Biochemist: A tyrosine sits beside a stretch of isoleucines and glutamates on our target, region 4 of sigma-70 from Mycoplasmatota. What suits such a mixed surface? We start from an 88-residue minibinder.

The target is: MKNNPINDIKNIEHLCSLFEKYEGLLTQTQKQTFRLYFYENLSYAEIAKITATTRTAAYDSVHKAINNLKKIEAKTSE

The starting binder is: SQEEREMIARRLKLYQILIGRFLAKMERQGKKVSPEQLARLRRLFEKAESLKYIVLTGPEAMVEIVKREAKKLFEEAVEAINAVEASN

Predicted structure:
Amino acid sequence: MKNNPINDIKNIEHLCSLFEKYEGLLTQTQKQTFRLYFYENLSYAEIAKITATTRTAAYDSVHKAINNLKKIEAKTSE
Amino acid sequence: SQEEREMIARRLKLYQILIGRFLAKMERQGKKVSPEQLARLRRLFEKAESLKYIVLTGPEAMVEIVKREAKKLFEEAVEAINAVEASN
């Protein structure tokens, strides 16, 4: 359990690299919320307002996008 | 190509966001960032802005140059952030 800012930064950079490569395999909602959260630095509440959903729905969509990208990476690497 | 230019510009914007989030975290936690450390991070932020302009408006020959400079910029941002953490 660690809150290492450098690991967080590298992890975010890596996730965005996966997104750039594999975003076509995400749903439209997942693509939209991922972009808003990471590339626009919006809170889940702000995303919910823009997308006419709830904060919980925005959180779920971003995390589903992250999990899907990780699954895709695991399947396509050795 | 225009797609590659936009991808590089988005990556540079991401690096600016990460620098900003780190500085906000330090302020929220009451941790100190020396004037020298802040100036270094500000210079990296400003360099990213310049590189975004160059990659979006400049000649095609500049695209690969900016791509390499963006990678170096990320590495320098990680080093600068690590130095702030080591100071606290």

Structural biologist: Every structure and outcome here reflects how a predictive model sees the interface, and none comes from an experiment. Each mutant is compared with the working design, the best so far.

Biochemist: What do Lys25→Tyr and Glu85→Arg do in the binder?

Structural biologist: Computed binding goes down. Lys25, on helix 1, only grazes the target's Asn3, Pro5 and Asp8, while Glu85, on helix 3, rests against Pro5. The mutant cannot be placed reliably, and neither replacement can be singled out.

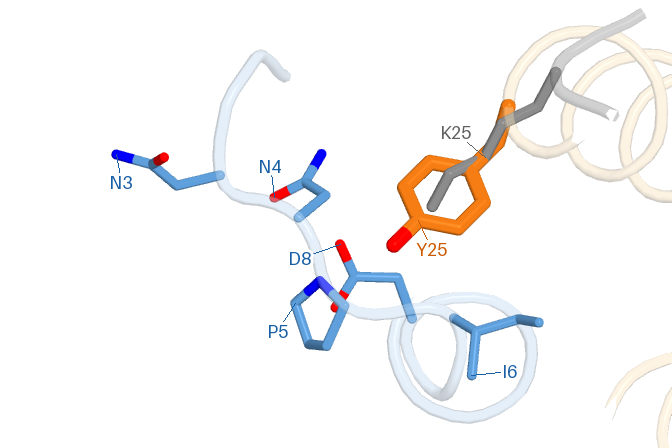
Lys25→Tyr near target Asn3, Pro5 and Asp8, with the old side chain gray, the new one orange and target residues blue. Only one of the repeated predictions is pictured each time, with dashes for its possible hydrogen bonds; a bond that most other predictions lack is treated as absent in the text.

Biochemist: And Met7→Asn with Arg11→Asn?

Structural biologist: A large predicted loss. On helix 1, Met7 lies against target Glu20, and Arg11 forms salt bridges with target Glu13 and Glu20 and a hydrogen bond to Ser17. The new contacts are uncertain, but short, neutral asparagine probably substitutes poorly for such long side chains.

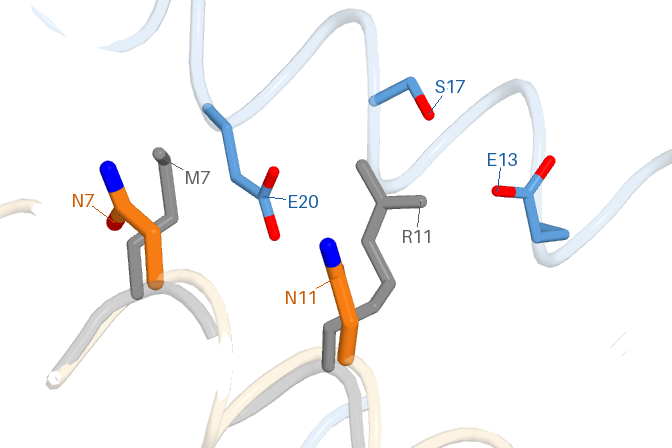
Met7→Asn and Arg11→Asn overlaid on the earlier pose, with target Glu13, Ser17 and Glu20.

Biochemist: What about Arg10→Gln with Phe22→Asp?

Structural biologist: Computed binding falls. Arg10 only brushes target Tyr39, and Phe22, further along helix 1, covers target Pro5. No dependable pose emerges, though a carboxylate would seem a poor partner for proline's nonpolar ring.

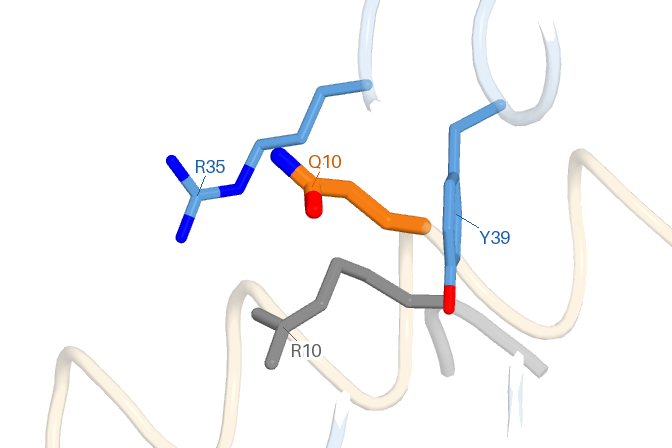
Arg10→Gln beside target Arg35 and Tyr39.

Biochemist: How does Arg10→Tyr with Phe74→Ala fare?

Structural biologist: Computed binding drops sharply. Phe74, on helix 3, spreads across the target's Ile9, Lys10 and Glu13. Alanine presumably leaves that surface uncovered, but the mutant's placement is unclear and the two replacements aren't separated here.

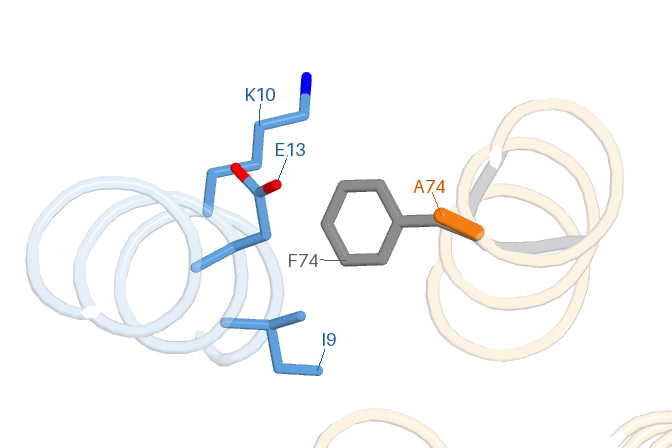
Phe74→Ala overlaid on the earlier pose, with target Ile9, Lys10 and Glu13.

Biochemist: Phe22→Lys together with Val78→Met?

Structural biologist: That is a predicted loss, with no trustworthy pose. Phe22 again trades its ring on target Pro5 for a charge, which may be the cost. Val78, on helix 3, scarcely reaches target Ile6 and Lys10, and a longer methionine there could also contribute.

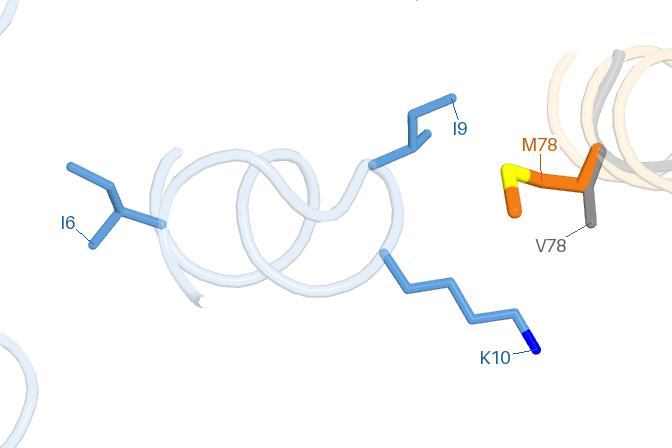
Val78→Met beside target Ile6, Ile9 and Lys10.

Biochemist: What happens with Arg11→Val and Phe74→Tyr?

Structural biologist: Computed binding declines. Valine cannot reproduce arginine's salt bridges to target Glu13 and Glu20, and tyrosine adds a hydroxyl to the ring against target Ile9. Either might matter, as the new arrangement is unresolved.

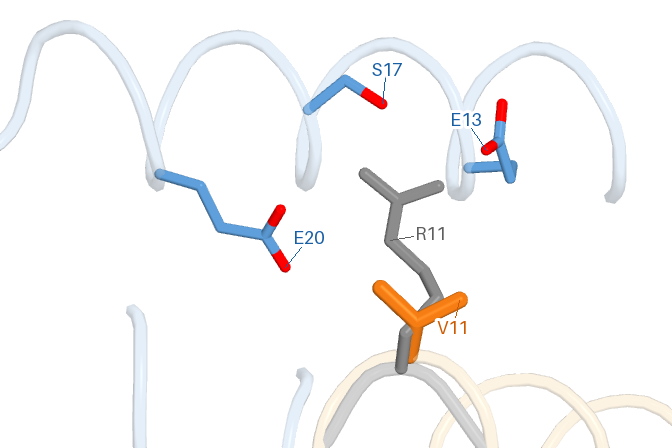
Arg11→Val overlaid on the earlier pose, with target Glu13, Ser17 and Glu20.

Biochemist: And Arg11→Thr alone?

Structural biologist: The predicted loss is large, and this time it belongs to one position. The mutant has no settled pose, but I infer that threonine lacks the reach and charge to engage the target's Glu13 and Glu20.

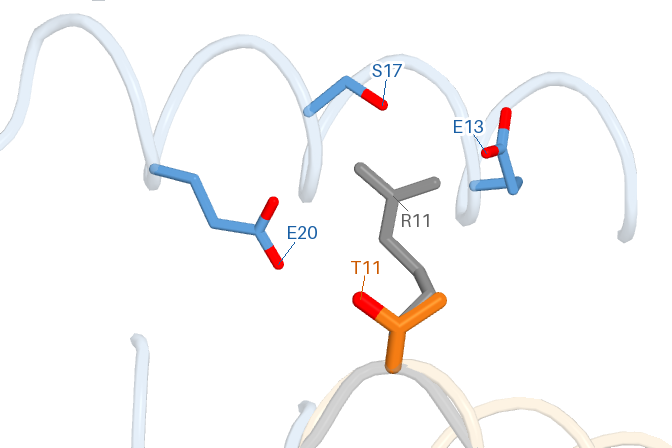
Arg11→Thr overlaid on the earlier pose, with target Glu13, Ser17 and Glu20.

Biochemist: What about Met7→Asn alone?

Structural biologist: Computed binding goes down, though less than when Arg11 changes too. Methionine's flexible, nonpolar chain lies along target Glu20. Asparagine may fit that spot less well, although its own contacts can't be assigned.

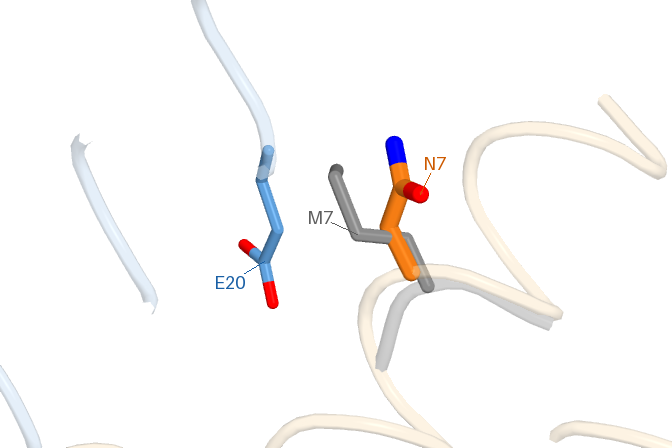
Met7→Asn beside target Glu20.

Biochemist: Arg11→His with Val78→Ile?

Structural biologist: A predicted loss, without a reliable structure. Isoleucine modestly enlarges a side chain that only skims target Ile6 and Lys10. I suspect the histidine more, since it is shorter than arginine and mostly uncharged, a weaker partner for the target's glutamates.

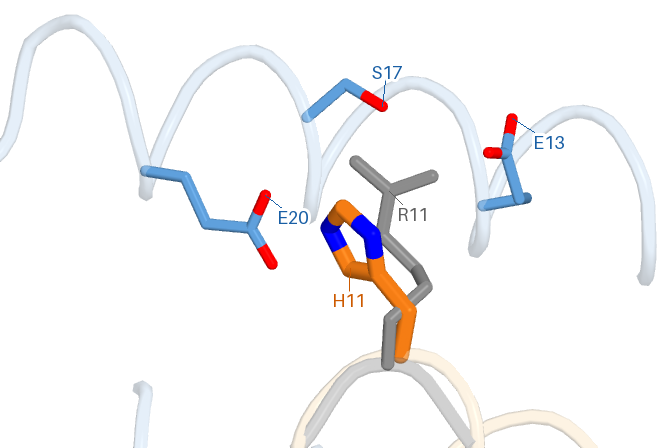
Arg11→His overlaid on the earlier pose, with target Glu13, Ser17 and Glu20.

Biochemist: What does Arg11→Asp do?

Structural biologist: Computed binding falls steeply. A negative charge replaces the positive one that pairs with target Glu13 and Glu20. Repulsion is plausible, though the pose is uncertain. Neutral threonine also costs heavily, so losing arginine may be explanation enough.

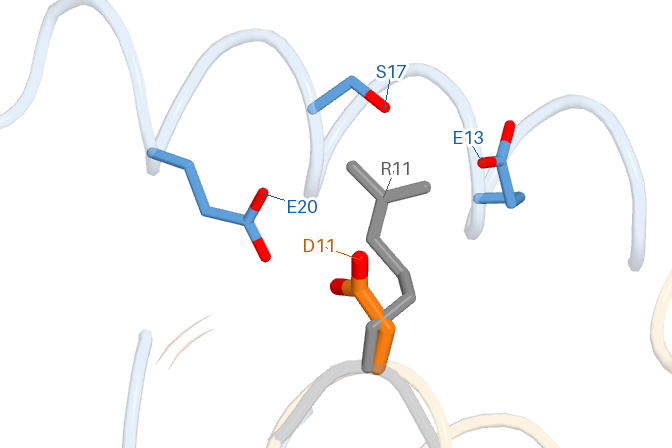
Arg11→Asp overlaid on the earlier pose, with target Glu13, Ser17 and Glu20.

Biochemist: And Met7→Trp with Ile17→Tyr?

Structural biologist: The pair brings a predicted loss. Met7 meets target Glu20, and Ile17, also on helix 1, nestles against target Tyr39 and Asn41. Bulky rings may crowd these spots, but there is no firm pose to confirm it.

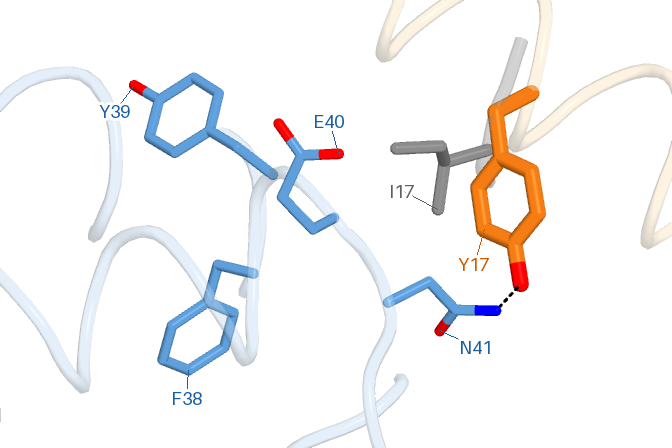
Ile17→Tyr beside target Phe38, Tyr39, Glu40 and Asn41.

Biochemist: What about Ile81→Phe with Asn82→Glu?

Structural biologist: Computed binding goes up a great deal, and this mutant replaces the start as the working design. On helix 3, Ile81 touches target Ile9, whereas Phe81 covers Ile6 as well. Glu82 keeps asparagine's contact with Ile6 and adds a salt bridge to target Lys10. Broader nonpolar packing and charge pairing may both help, but their shares are unknown. Elsewhere, binder Tyr15 gains a hydrogen bond to target Glu13, Phe22 reaches target Ile9, Val78 settles against target Lys10, and Glu85 leaves target Pro5.

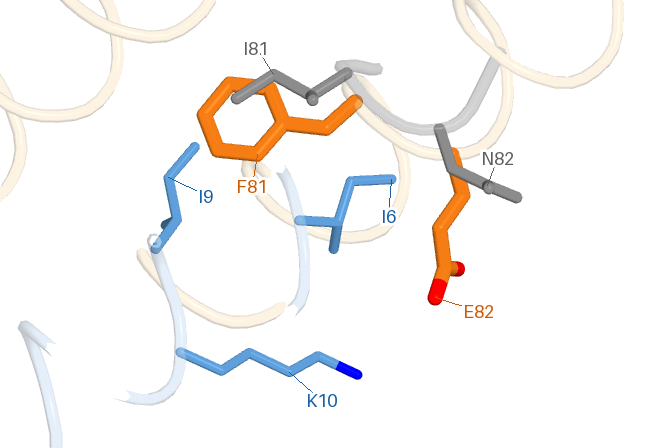
Ile81→Phe and Asn82→Glu beside target Ile6, Ile9 and Lys10.

Biochemist: How does Val78→Ile fare alone?

Structural biologist: Computed binding is about level, so valine stays. Isoleucine keeps the contact with target Lys10 and extends to Ile6, while binder Tyr15 loses its hydrogen bond to target Glu13. Those changes may offset each other.

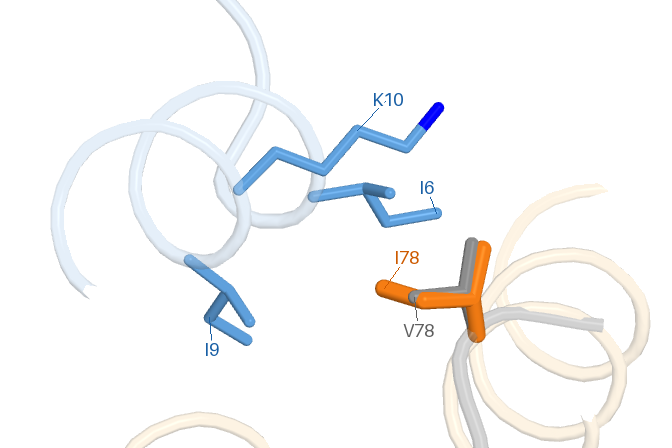
Val78→Ile beside target Ile6, Ile9 and Lys10.

Biochemist: And Arg21→Lys?

Structural biologist: A predicted gain, and Lys21 joins the working design. Arg21, on helix 1, hydrogen-bonds to target Asn41 and the backbone of Tyr37. Lysine keeps only the Asn41 bond, and binder Tyr15 lets go of target Glu13. These contacts don't explain the gain.

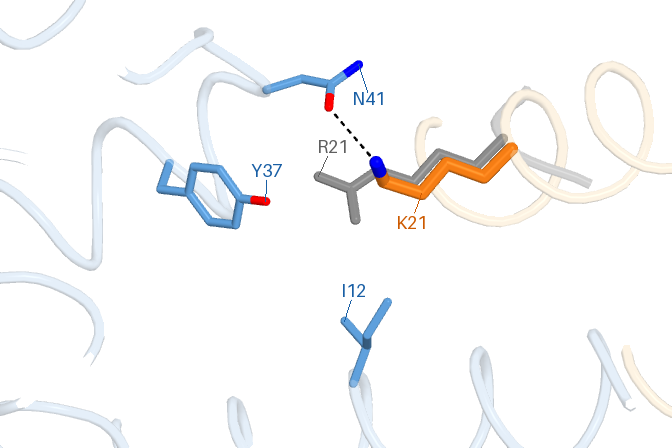
Arg21→Lys beside target Ile12, Tyr37 and Asn41.

Biochemist: What does Arg10→Tyr do by itself?

Structural biologist: Computed binding hardly moves, and arginine is retained. Either side chain leans on target Tyr39, and binder Tyr15 regains its bond to target Glu13. This tolerance points toward Phe74→Ala as the cause of the earlier pair's large loss, although the background now differs.

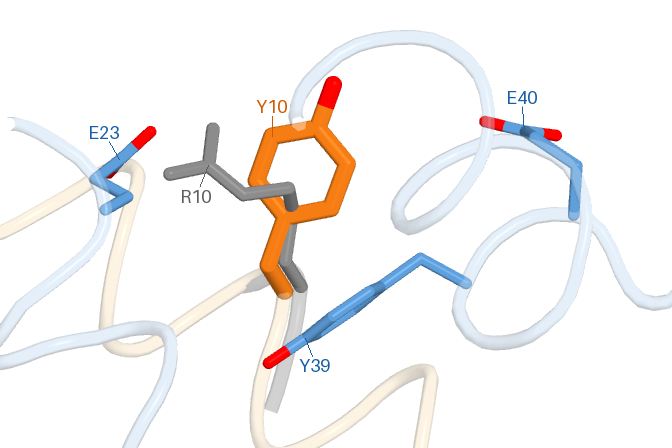
Arg10→Tyr beside target Glu23, Tyr39 and Glu40.

Biochemist: Tyr15→His?

Structural biologist: Computed binding goes down, so tyrosine stays. In the working design, Tyr15 on helix 1 makes only glancing contact with target Glu13, while histidine hydrogen-bonds to it. That leaves the loss unexplained, and shows that an added hydrogen bond need not improve a design.

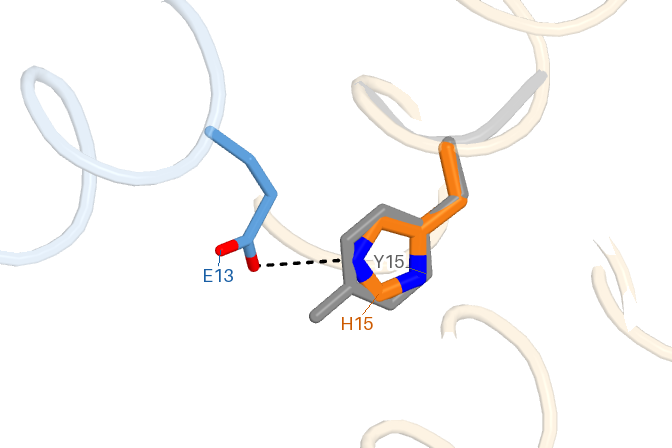
Tyr15→His beside target Glu13.

Biochemist: And Lys25→Ala with Val78→Ile?

Structural biologist: Computed binding rises, and both are carried forward. Position 25 still rests on target Pro5 and position 78 on target Lys10, while binder Phe22 gains contact with target Ile6. Small, nonpolar alanine may suit the proline better. Val78→Ile alone makes little difference in an earlier background, but alanine is never seen alone, so the credit stays with the pair.

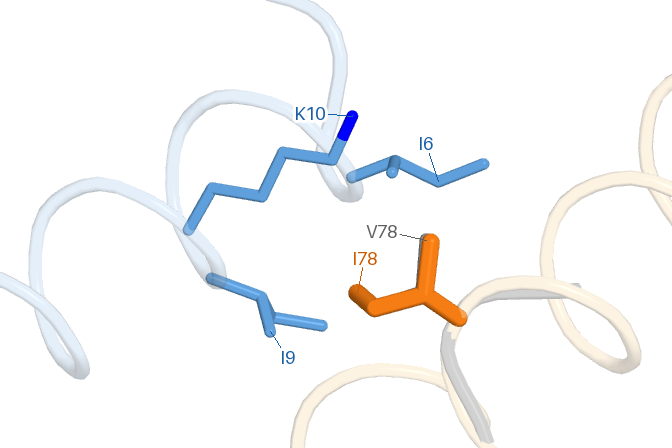
Val78→Ile, from the mutant also carrying Lys25→Ala, beside target Ile6, Ile9 and Lys10.

Biochemist: Which design ranks highest overall?

Structural biologist: The one combining Arg21→Lys, Lys25→Ala, Val78→Ile, Ile81→Phe and Asn82→Glu. Its computed binding is far above the start's, and its interface is predicted with confidence.

Its sequence is: SQEEREMIARRLKLYQILIGKFLAAMERQGKKVSPEQLARLRRLFEKAESLKYIVLTGPEAMVEIVKREAKKLFEEAIEAFEAVEASN

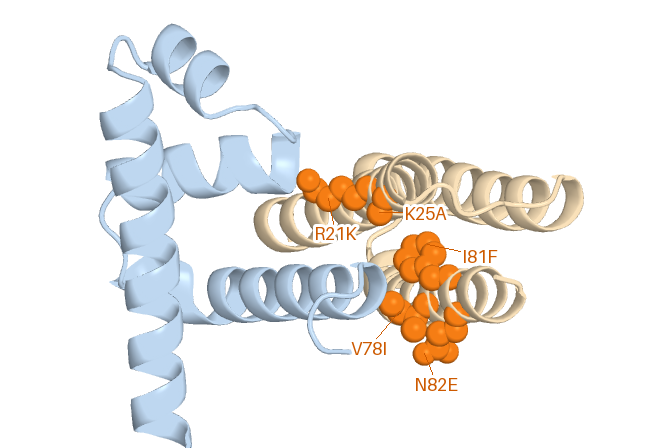
The final complex, with the target pale blue, the binder pale orange and side chains that differ from the start as orange spheres.

Biochemist: So what does this target want from a binder?

Structural biologist: The predictions favor nonpolar cover over the target's Ile6, Ile9 and Ile12, supplied by binder Leu18, Phe22, Phe74 and Phe81. They also favor complementary charges nearby, most clearly binder Arg11 against target Glu20, since every mutant replacing it shows a predicted loss. Binder Glu82, favored together with Phe81, pairs with target Lys10, and binder Lys13 pairs with target Glu40, though position 13 is never varied.

Around the target's Tyr39, the best design places the aliphatic Leu14 and Ile17, and position 10 accepts arginine or tyrosine. The predictions prefer methionine at binder position 7, lysine over arginine at 21, and alanine at 25 combined with isoleucine at 78. They argue against short or acidic side chains at 11, asparagine at 7 and histidine at 15. Less certainly, because the evidence comes from paired replacements, they also discourage a charge at 22, alanine at 74, and large rings at 7 and 17.